The target is a von Hippel-Lindau disease tumour suppressor beta domain-containing protein from Alcaligenaceae.

Target sequence: MKRSLPVLPCEHEASLASIESHTPTEVTFLNDSDERVTVYWLGFDGNRVKYMDLAAGGSYRQQTYLSHPWVVAGANDRCLGLYLPRATRGVAVVGSPATR

Starting nanobody, numbered sequentially along the chain: QVQLVESGGGLVQAGGSLRLSCAASESIDSFESMGWFRQAPGPEREFVATIIIDLDDTYYRNSVKGRFTISRDNAKNTVYLQMNNMKPEDTAVYYCAAQPPVSRGSRYVEFYWGQGTQVTVSS

Every structure and every effect on binding described here is computed, not measured.

What does Asp54Gln + Leu55His do to the binder's CDR2 loop? Asp54 forms salt bridges with the target's Arg61 and Arg89, though it also lies near Glu26, and Leu55 rests against target Arg3 and Arg89.

Prediction: The pair is disfavored by the calculation, which finds no reliable pose. Losing a negative charge beside arginines is a plausible cause, but the two swaps cannot be separated. The starting sequence remains the working design.

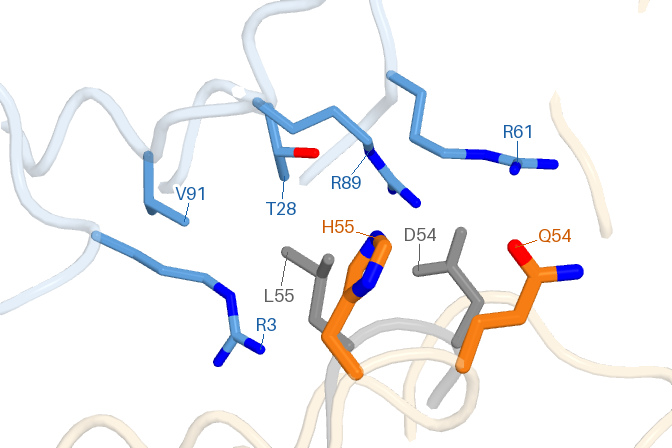
Asp54Gln + Leu55His laid onto the earlier pose near Arg3, Arg61 and Arg89, with old side chains gray, new ones orange and target residues blue. Here and below, any dashes link polar atoms that lie close in one sampled model; the text counts only contacts that most of the models share.

How does Tyr59Lys fare? This CDR2 tyrosine lies on the target's Leu30, Val91 and Val93.

Prediction: Lysine is predicted to impair binding and is dropped. No dependable pose emerges, perhaps because a flexible, charged chain is a poor substitute for a ring on a hydrophobic patch.

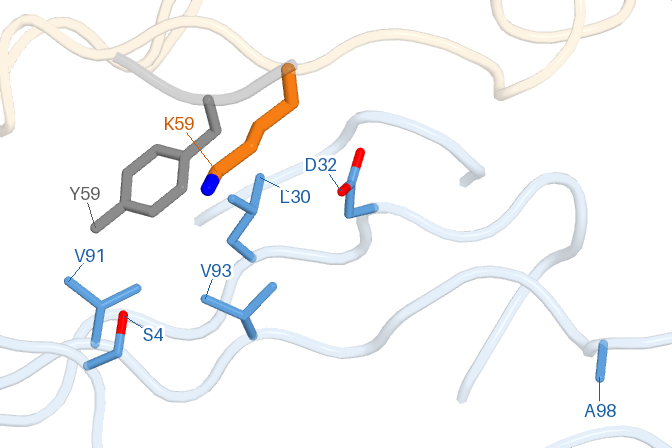
Tyr59Lys with target Leu30, Val91 and Val93.

What comes of Thr50His + Gln99Ser + Arg107Thr? Thr50, in CDR2, touches target Leu30. In CDR3, Gln99 hydrogen bonds to the backbone of target Ser59, while Arg107 pairs backbone to backbone with Asp53 and bonds to the backbone of Lys50, close to that residue's positive charge.

Prediction: The trio is favored by the calculation and becomes the working design. His50 keeps Leu30 and adds hydrogen bonds to target Asp32 and the Gly57 backbone. Ser99 preserves the Ser59 bond, and Thr107 still pairs with Asp53 but leaves Lys50. The new bonds and reduced repulsion may outweigh a lost salt bridge between binder Arg61 and target Asp34, though no single swap can take the credit.

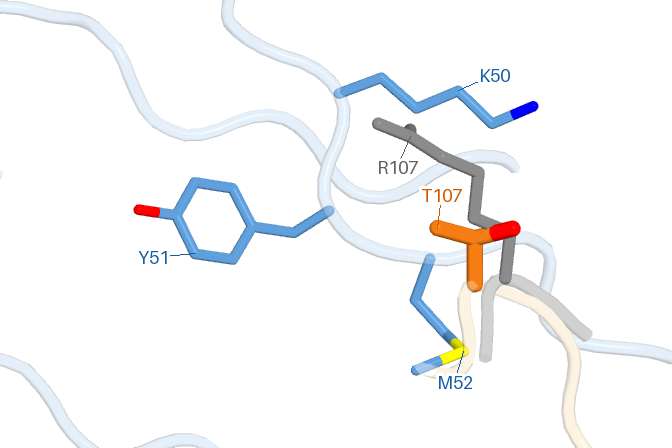
Arg107Thr beside target Lys50, Tyr51 and Met52.

What about Ser33Arg + Tyr59Ile + Ser106Asp? Ser33, in CDR1, now hydrogen bonds to target Ser59, Tyr59 covers its hydrophobic patch, and Ser106, in CDR3, only grazes target Tyr51 and Met52.

Prediction: Together they are predicted to impair binding severely and are discarded. With no trustworthy pose, it is unclear whether the bulky arginine, the missing ring or the added acid is responsible.

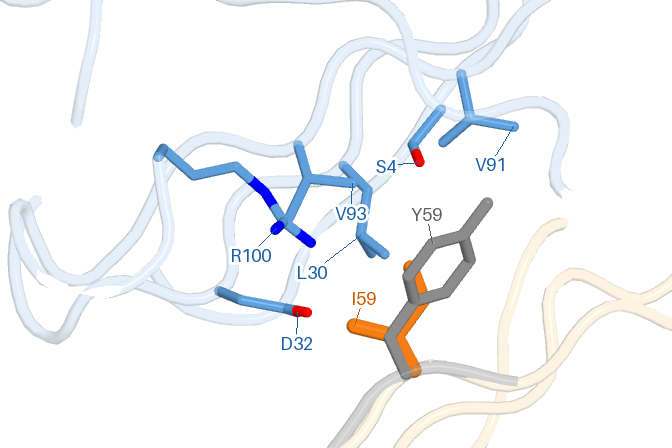
Tyr59Ile laid onto the earlier pose near target Leu30, Val91 and Val93.

How do the aromatic rings of Leu55Phe + Thr107Phe fit? Leu55 sits against target Arg3 and Arg89, and Thr107 meets Asp53 through its backbone.

Prediction: The calculation disfavors the pair and cannot place the binder with confidence. Either ring might crowd its surroundings, and neither is kept.

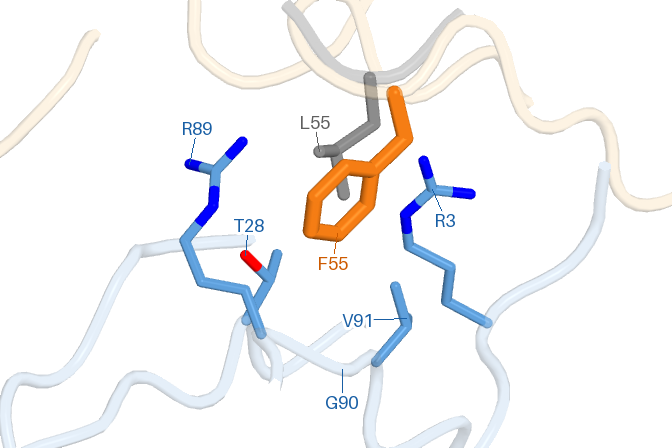
Leu55Phe with target Arg3, Arg89 and Val91.

Does Pro101Ile + Tyr108Thr matter in CDR3? Pro101 has no lasting contact with the target, and Tyr108 just brushes its Met52 and Asp53.

Prediction: These swaps are predicted to improve binding, and both join the working design. Ile101 and Thr108 touch as little as their predecessors, and binder Val102 loses contact with Met52. The contacts do not explain the gain, which may involve the loop's own shape.

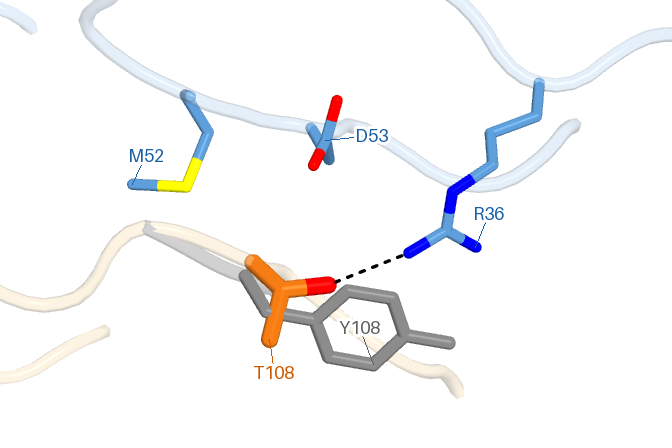
Tyr108Thr near target Arg36, Met52 and Asp53.

What happens with Leu55Val alone? The leucine reaches both Arg3 and Arg89 on the target.

Prediction: Valine is disfavored by the calculation, so leucine stays. Val55 holds on to Arg3 but loses Arg89. An arginine's stem offers a nonpolar surface to lean on, and valine is probably too short to span both.

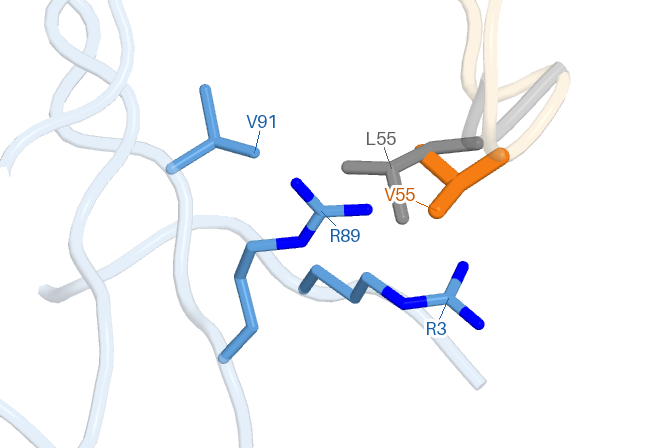
Leu55Val with target Arg3, Arg89 and Val91.

What is the effect of Tyr59Ala, which trims the side chain lying over target Leu30, Val91 and Val93 to a methyl group?

Prediction: The swap is predicted to impair binding and is set aside. Ala59 leaves the patch and touches target Met1 instead, while binder Asp57 loses its salt bridge with Arg3. New contacts around the target's N-terminus apparently cannot replace those of the ring.

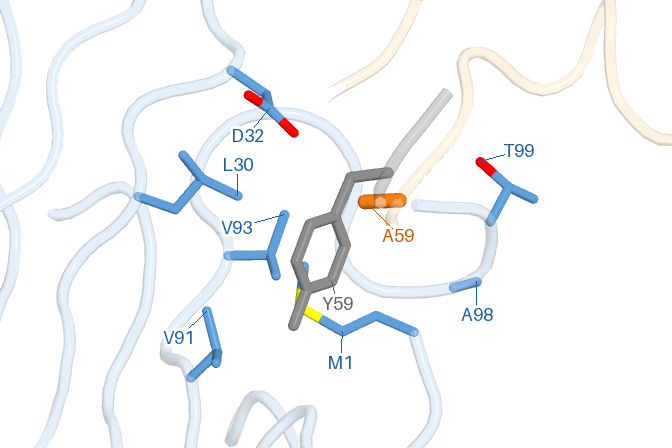
Tyr59Ala with target Met1, Leu30, Val91 and Val93.

How does His50Leu play out? The histidine packs against target Leu30 and Gly57 and hydrogen bonds to Asp32 and the Gly57 backbone.

Prediction: Leucine is strongly disfavored by the calculation, and His50 is retained. No convincing pose is found. Leucine could suit Leu30, but its side chain cannot hydrogen bond, which suggests that the polar partners matter here.

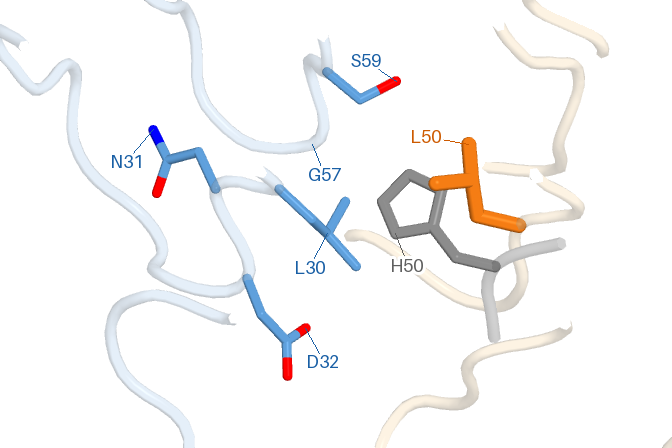
His50Leu with target Leu30, Asp32 and Gly57.

And His50Trp + Tyr59Trp? Both old residues touch target Leu30, with His50 also bonding to Asp32 and Gly57, and Tyr59 extending over Val91 and Val93.

Prediction: The pair is predicted to impair binding sharply and is not adopted. The pose is uncertain, but such large rings might compete for room around Leu30, and tryptophan may not reproduce histidine's bonding geometry.

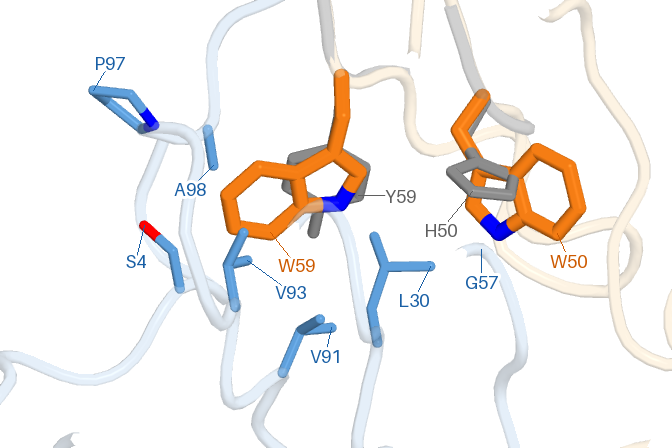
His50Trp + Tyr59Trp laid onto the earlier pose near target Leu30, Gly57, Val91 and Val93.

What does Phe111Ala do in CDR3? The phenylalanine presses against the target's turn at Ala56, Gly57 and Gly58.

Prediction: Alanine is strongly favored by the calculation and enters the working design. It only skims the turn. Elsewhere, binder Ile52 gains contact with target Val91, and Val102 loses Tyr60. The turn is mostly exposed backbone, so removing the ring may let the binder settle more comfortably: a contact is not always a benefit.

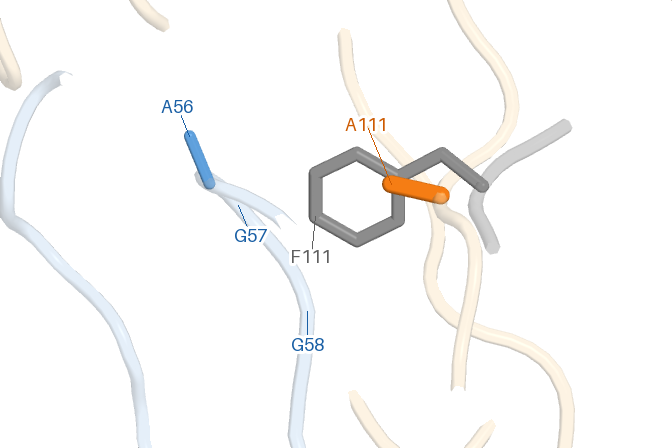
Phe111Ala beside target Ala56, Gly57 and Gly58.

Where does Tyr59Thr + Ser99Phe lead? Tyr59 occupies the target's Leu30, Val91 and Val93 patch, while Ser99 touches target Gly58 and bonds to the Ser59 backbone.

Prediction: A large loss of binding is predicted, and the working design stands. Thr59 hardly reaches Met1 and Val93, and Phe99 lies on Gly57 and Gly58 without the hydrogen bond. Binder Val109 also loses its backbone pairing with Asp53, and binder Glu32 its salt bridge with Arg89, suggesting a disturbance across the interface.

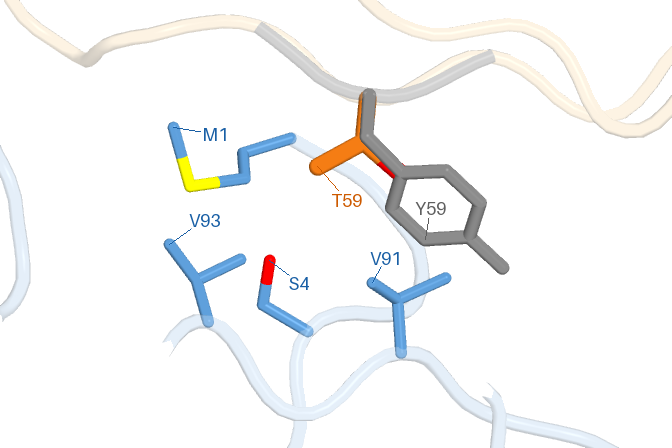
Tyr59Thr near target Met1, Val91 and Val93, with the old binder laid onto the new pose.

What does Ser99Ile do by itself? The serine nestles against target Gly58 and hydrogen bonds to the backbone of Ser59.

Prediction: The calculation heavily disfavors it, so serine stays. Ile99 touches Gly57, Gly58 and Ser59 but makes no hydrogen bond, and binder His50 stops packing against target Asp32. A branched, nonpolar group seems ill suited to this stretch of backbone.

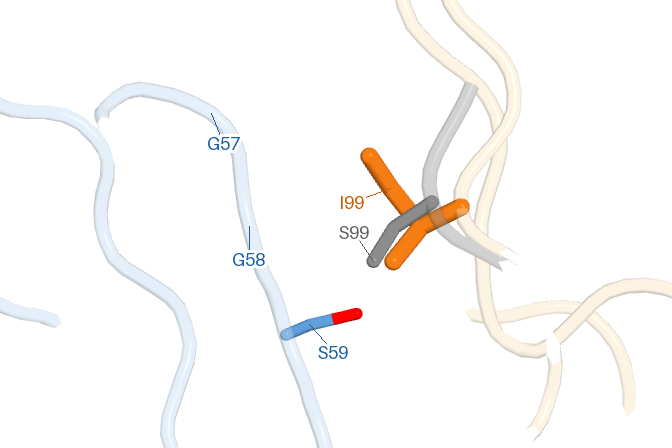
Ser99Ile against target Gly57, Gly58 and Ser59.

How does Leu55Val + Tyr59Trp compare? Leu55 leans on target Arg3 and Arg89, and Tyr59 on Leu30, Val91 and Val93.

Prediction: The combination is predicted to impair binding and is left behind. Trp59 covers the patch and also reaches Lys2, Arg3 and Ser4, but Val55 scarcely touches Arg89, and binder Asp57 loses its salt bridge with Arg3. Valine was already disfavored alone, so tryptophan's own effect remains unresolved.

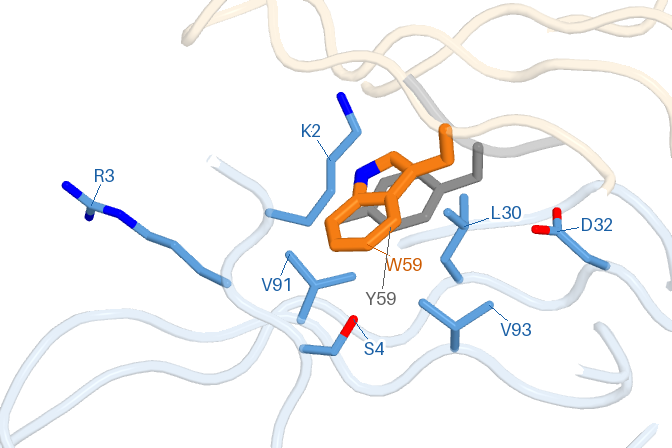
Tyr59Trp with target Lys2, Arg3, Ser4, Leu30, Val91 and Val93.

What about Ser99Asn, which puts an amide where the hydroxyl-bearing residue meets target Gly58 and the Ser59 backbone?

Prediction: Asparagine is disfavored by the calculation, though less than isoleucine, and is not kept. It still touches Gly58 but bonds to the Gly57 backbone instead, and His50 again loses its packing on Asp32. Polarity alone appears insufficient, and the particular bond to Ser59 may be what counts.

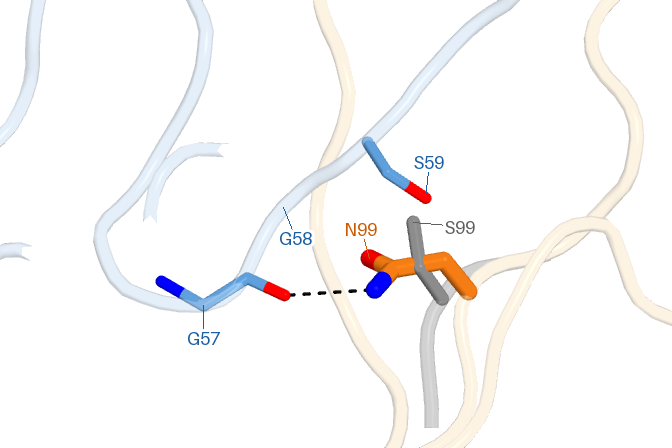
Ser99Asn against target Gly57, Gly58 and Ser59.

Does Ala111Thr make a difference? The alanine lightly brushes the target from Ala55 to Gly58.

Prediction: Binding is predicted to stay about the same, and alanine remains. Thr111 touches Gly57 and hydrogen bonds to the backbones of Ala56 and Gly58. Those bonds may merely repay the cost of displacing water from the turn.

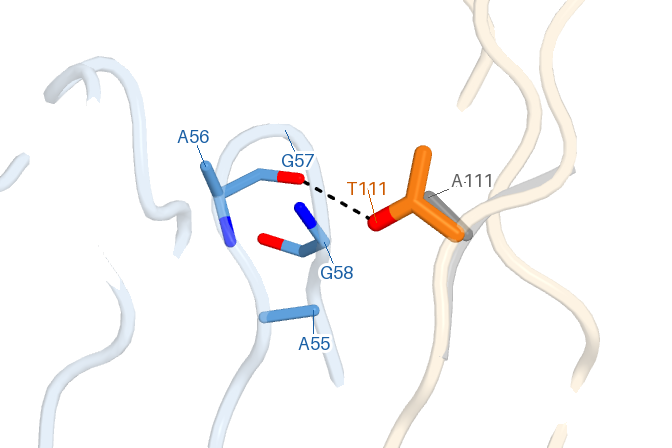
Ala111Thr beside target Ala55, Ala56, Gly57 and Gly58.

What follows from Ser106Val, at a CDR3 position in faint contact with target Tyr51 and Met52?

Prediction: The calculation is essentially indifferent, so the working design keeps serine. Valine's contact is just as faint, probably leaving its nonpolar surface little to work with.

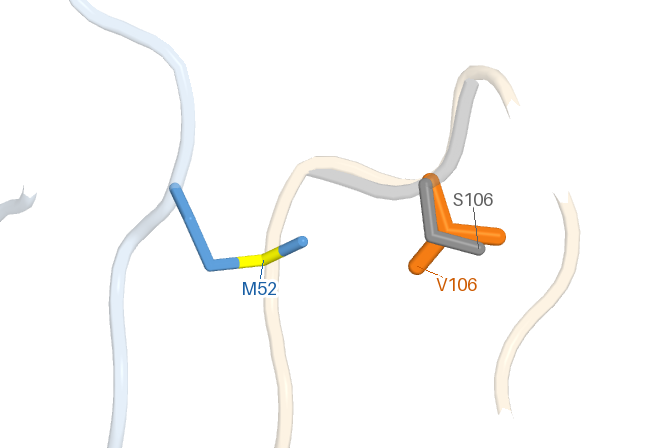
Ser106Val near target Met52.

How does Ile52Asp + Arg104Leu turn out? Ile52, in CDR2, packs against target Leu30 and Val91, and Arg104, in CDR3, hydrogen bonds to target Gln63.

Prediction: The pair is predicted to impair binding greatly and is dropped. No credible pose results. Placing a charge against the hydrophobic patch is a likely cost, though removing the bond to Gln63 could contribute too.

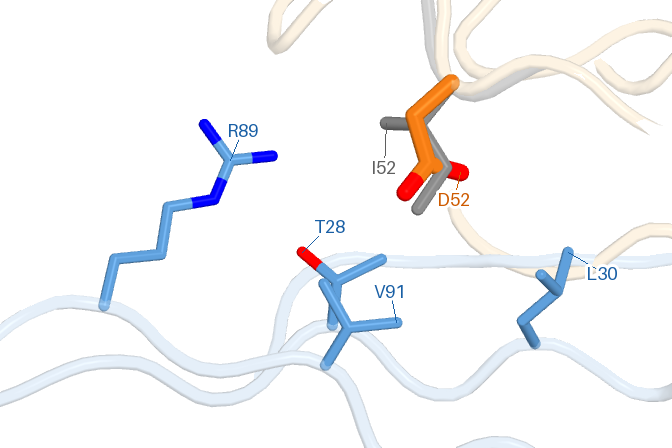
Ile52Asp laid onto the earlier pose near target Thr28, Leu30, Arg89 and Val91.

What does Ser33Asn + Ile52Val + Ala111Leu bring? Ser33 bonds to target Ser59, Ile52 rests on Leu30 and Val91, and Ala111 skims the turn around Gly57.

Prediction: This set is disfavored by the calculation and is not carried forward. Asn33 keeps the Ser59 bond and adds one to the Gly57 backbone, but Val52 loses Val91 and only grazes Thr28 and Leu30. Leu111 presses on Gly57 and Gly58, and binder Glu32 loses its salt bridge with Arg89. Thinner packing on the patch and renewed bulk at the turn are both plausible causes.

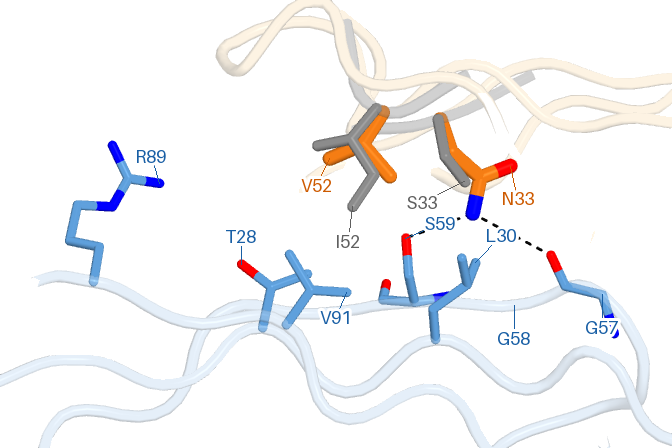
Ser33Asn + Ile52Val with target Thr28, Leu30, Gly57, Ser59 and Val91.

The best design overall carries Thr50His + Gln99Ser + Pro101Ile + Arg107Thr + Tyr108Thr + Phe111Ala. It is strongly favored over the start by the calculation, and its interface is predicted with confidence.

Final sequence: QVQLVESGGGLVQAGGSLRLSCAASESIDSFESMGWFRQAPGPEREFVAHIIIDLDDTYYRNSVKGRFTISRDNAKNTVYLQMNNMKPEDTAVYYCAASPIVSRGSTTVEAYWGQGTQVTVSS

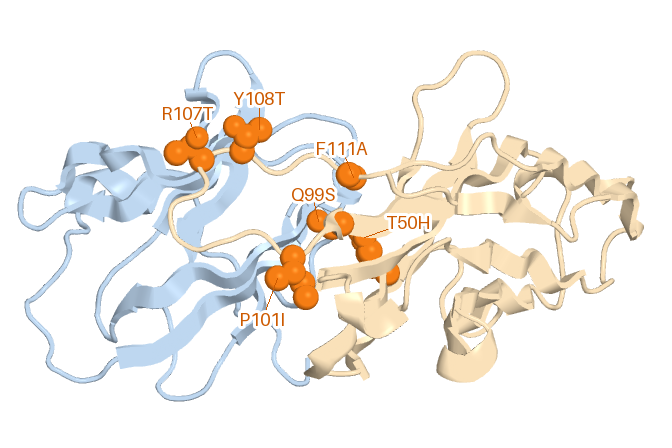
The final complex, with the target pale blue, the binder pale orange and side chains that differ from the start shown as orange spheres.

So what does this target want from a binder? On its Leu30, Val91 and Val93 patch, the predictions favor substantial hydrophobic cover from binder Tyr59 and Ile52. Next door they favor His50, which can touch Leu30 while hydrogen bonding to target Asp32 and Gly57. The target's Arg3, Arg61 and Arg89 are met by binder Glu32, Asp54 and Asp57, although none of these acids was tested alone, and by the reach of Leu55.

Along the target's Ala56 to Ser59 stretch, the predictions favor small side chains: serine at binder position 99, bonded to the Ser59 backbone, and alanine or threonine at 111. Binder Thr107 and Val109 complete the modelled interface by pairing with the target's backbone around Asp53. The predictions argue against charges or shortened side chains on the hydrophobic patch, purely nonpolar replacements at binder positions 50 and 99, and bulk against the glycine turn.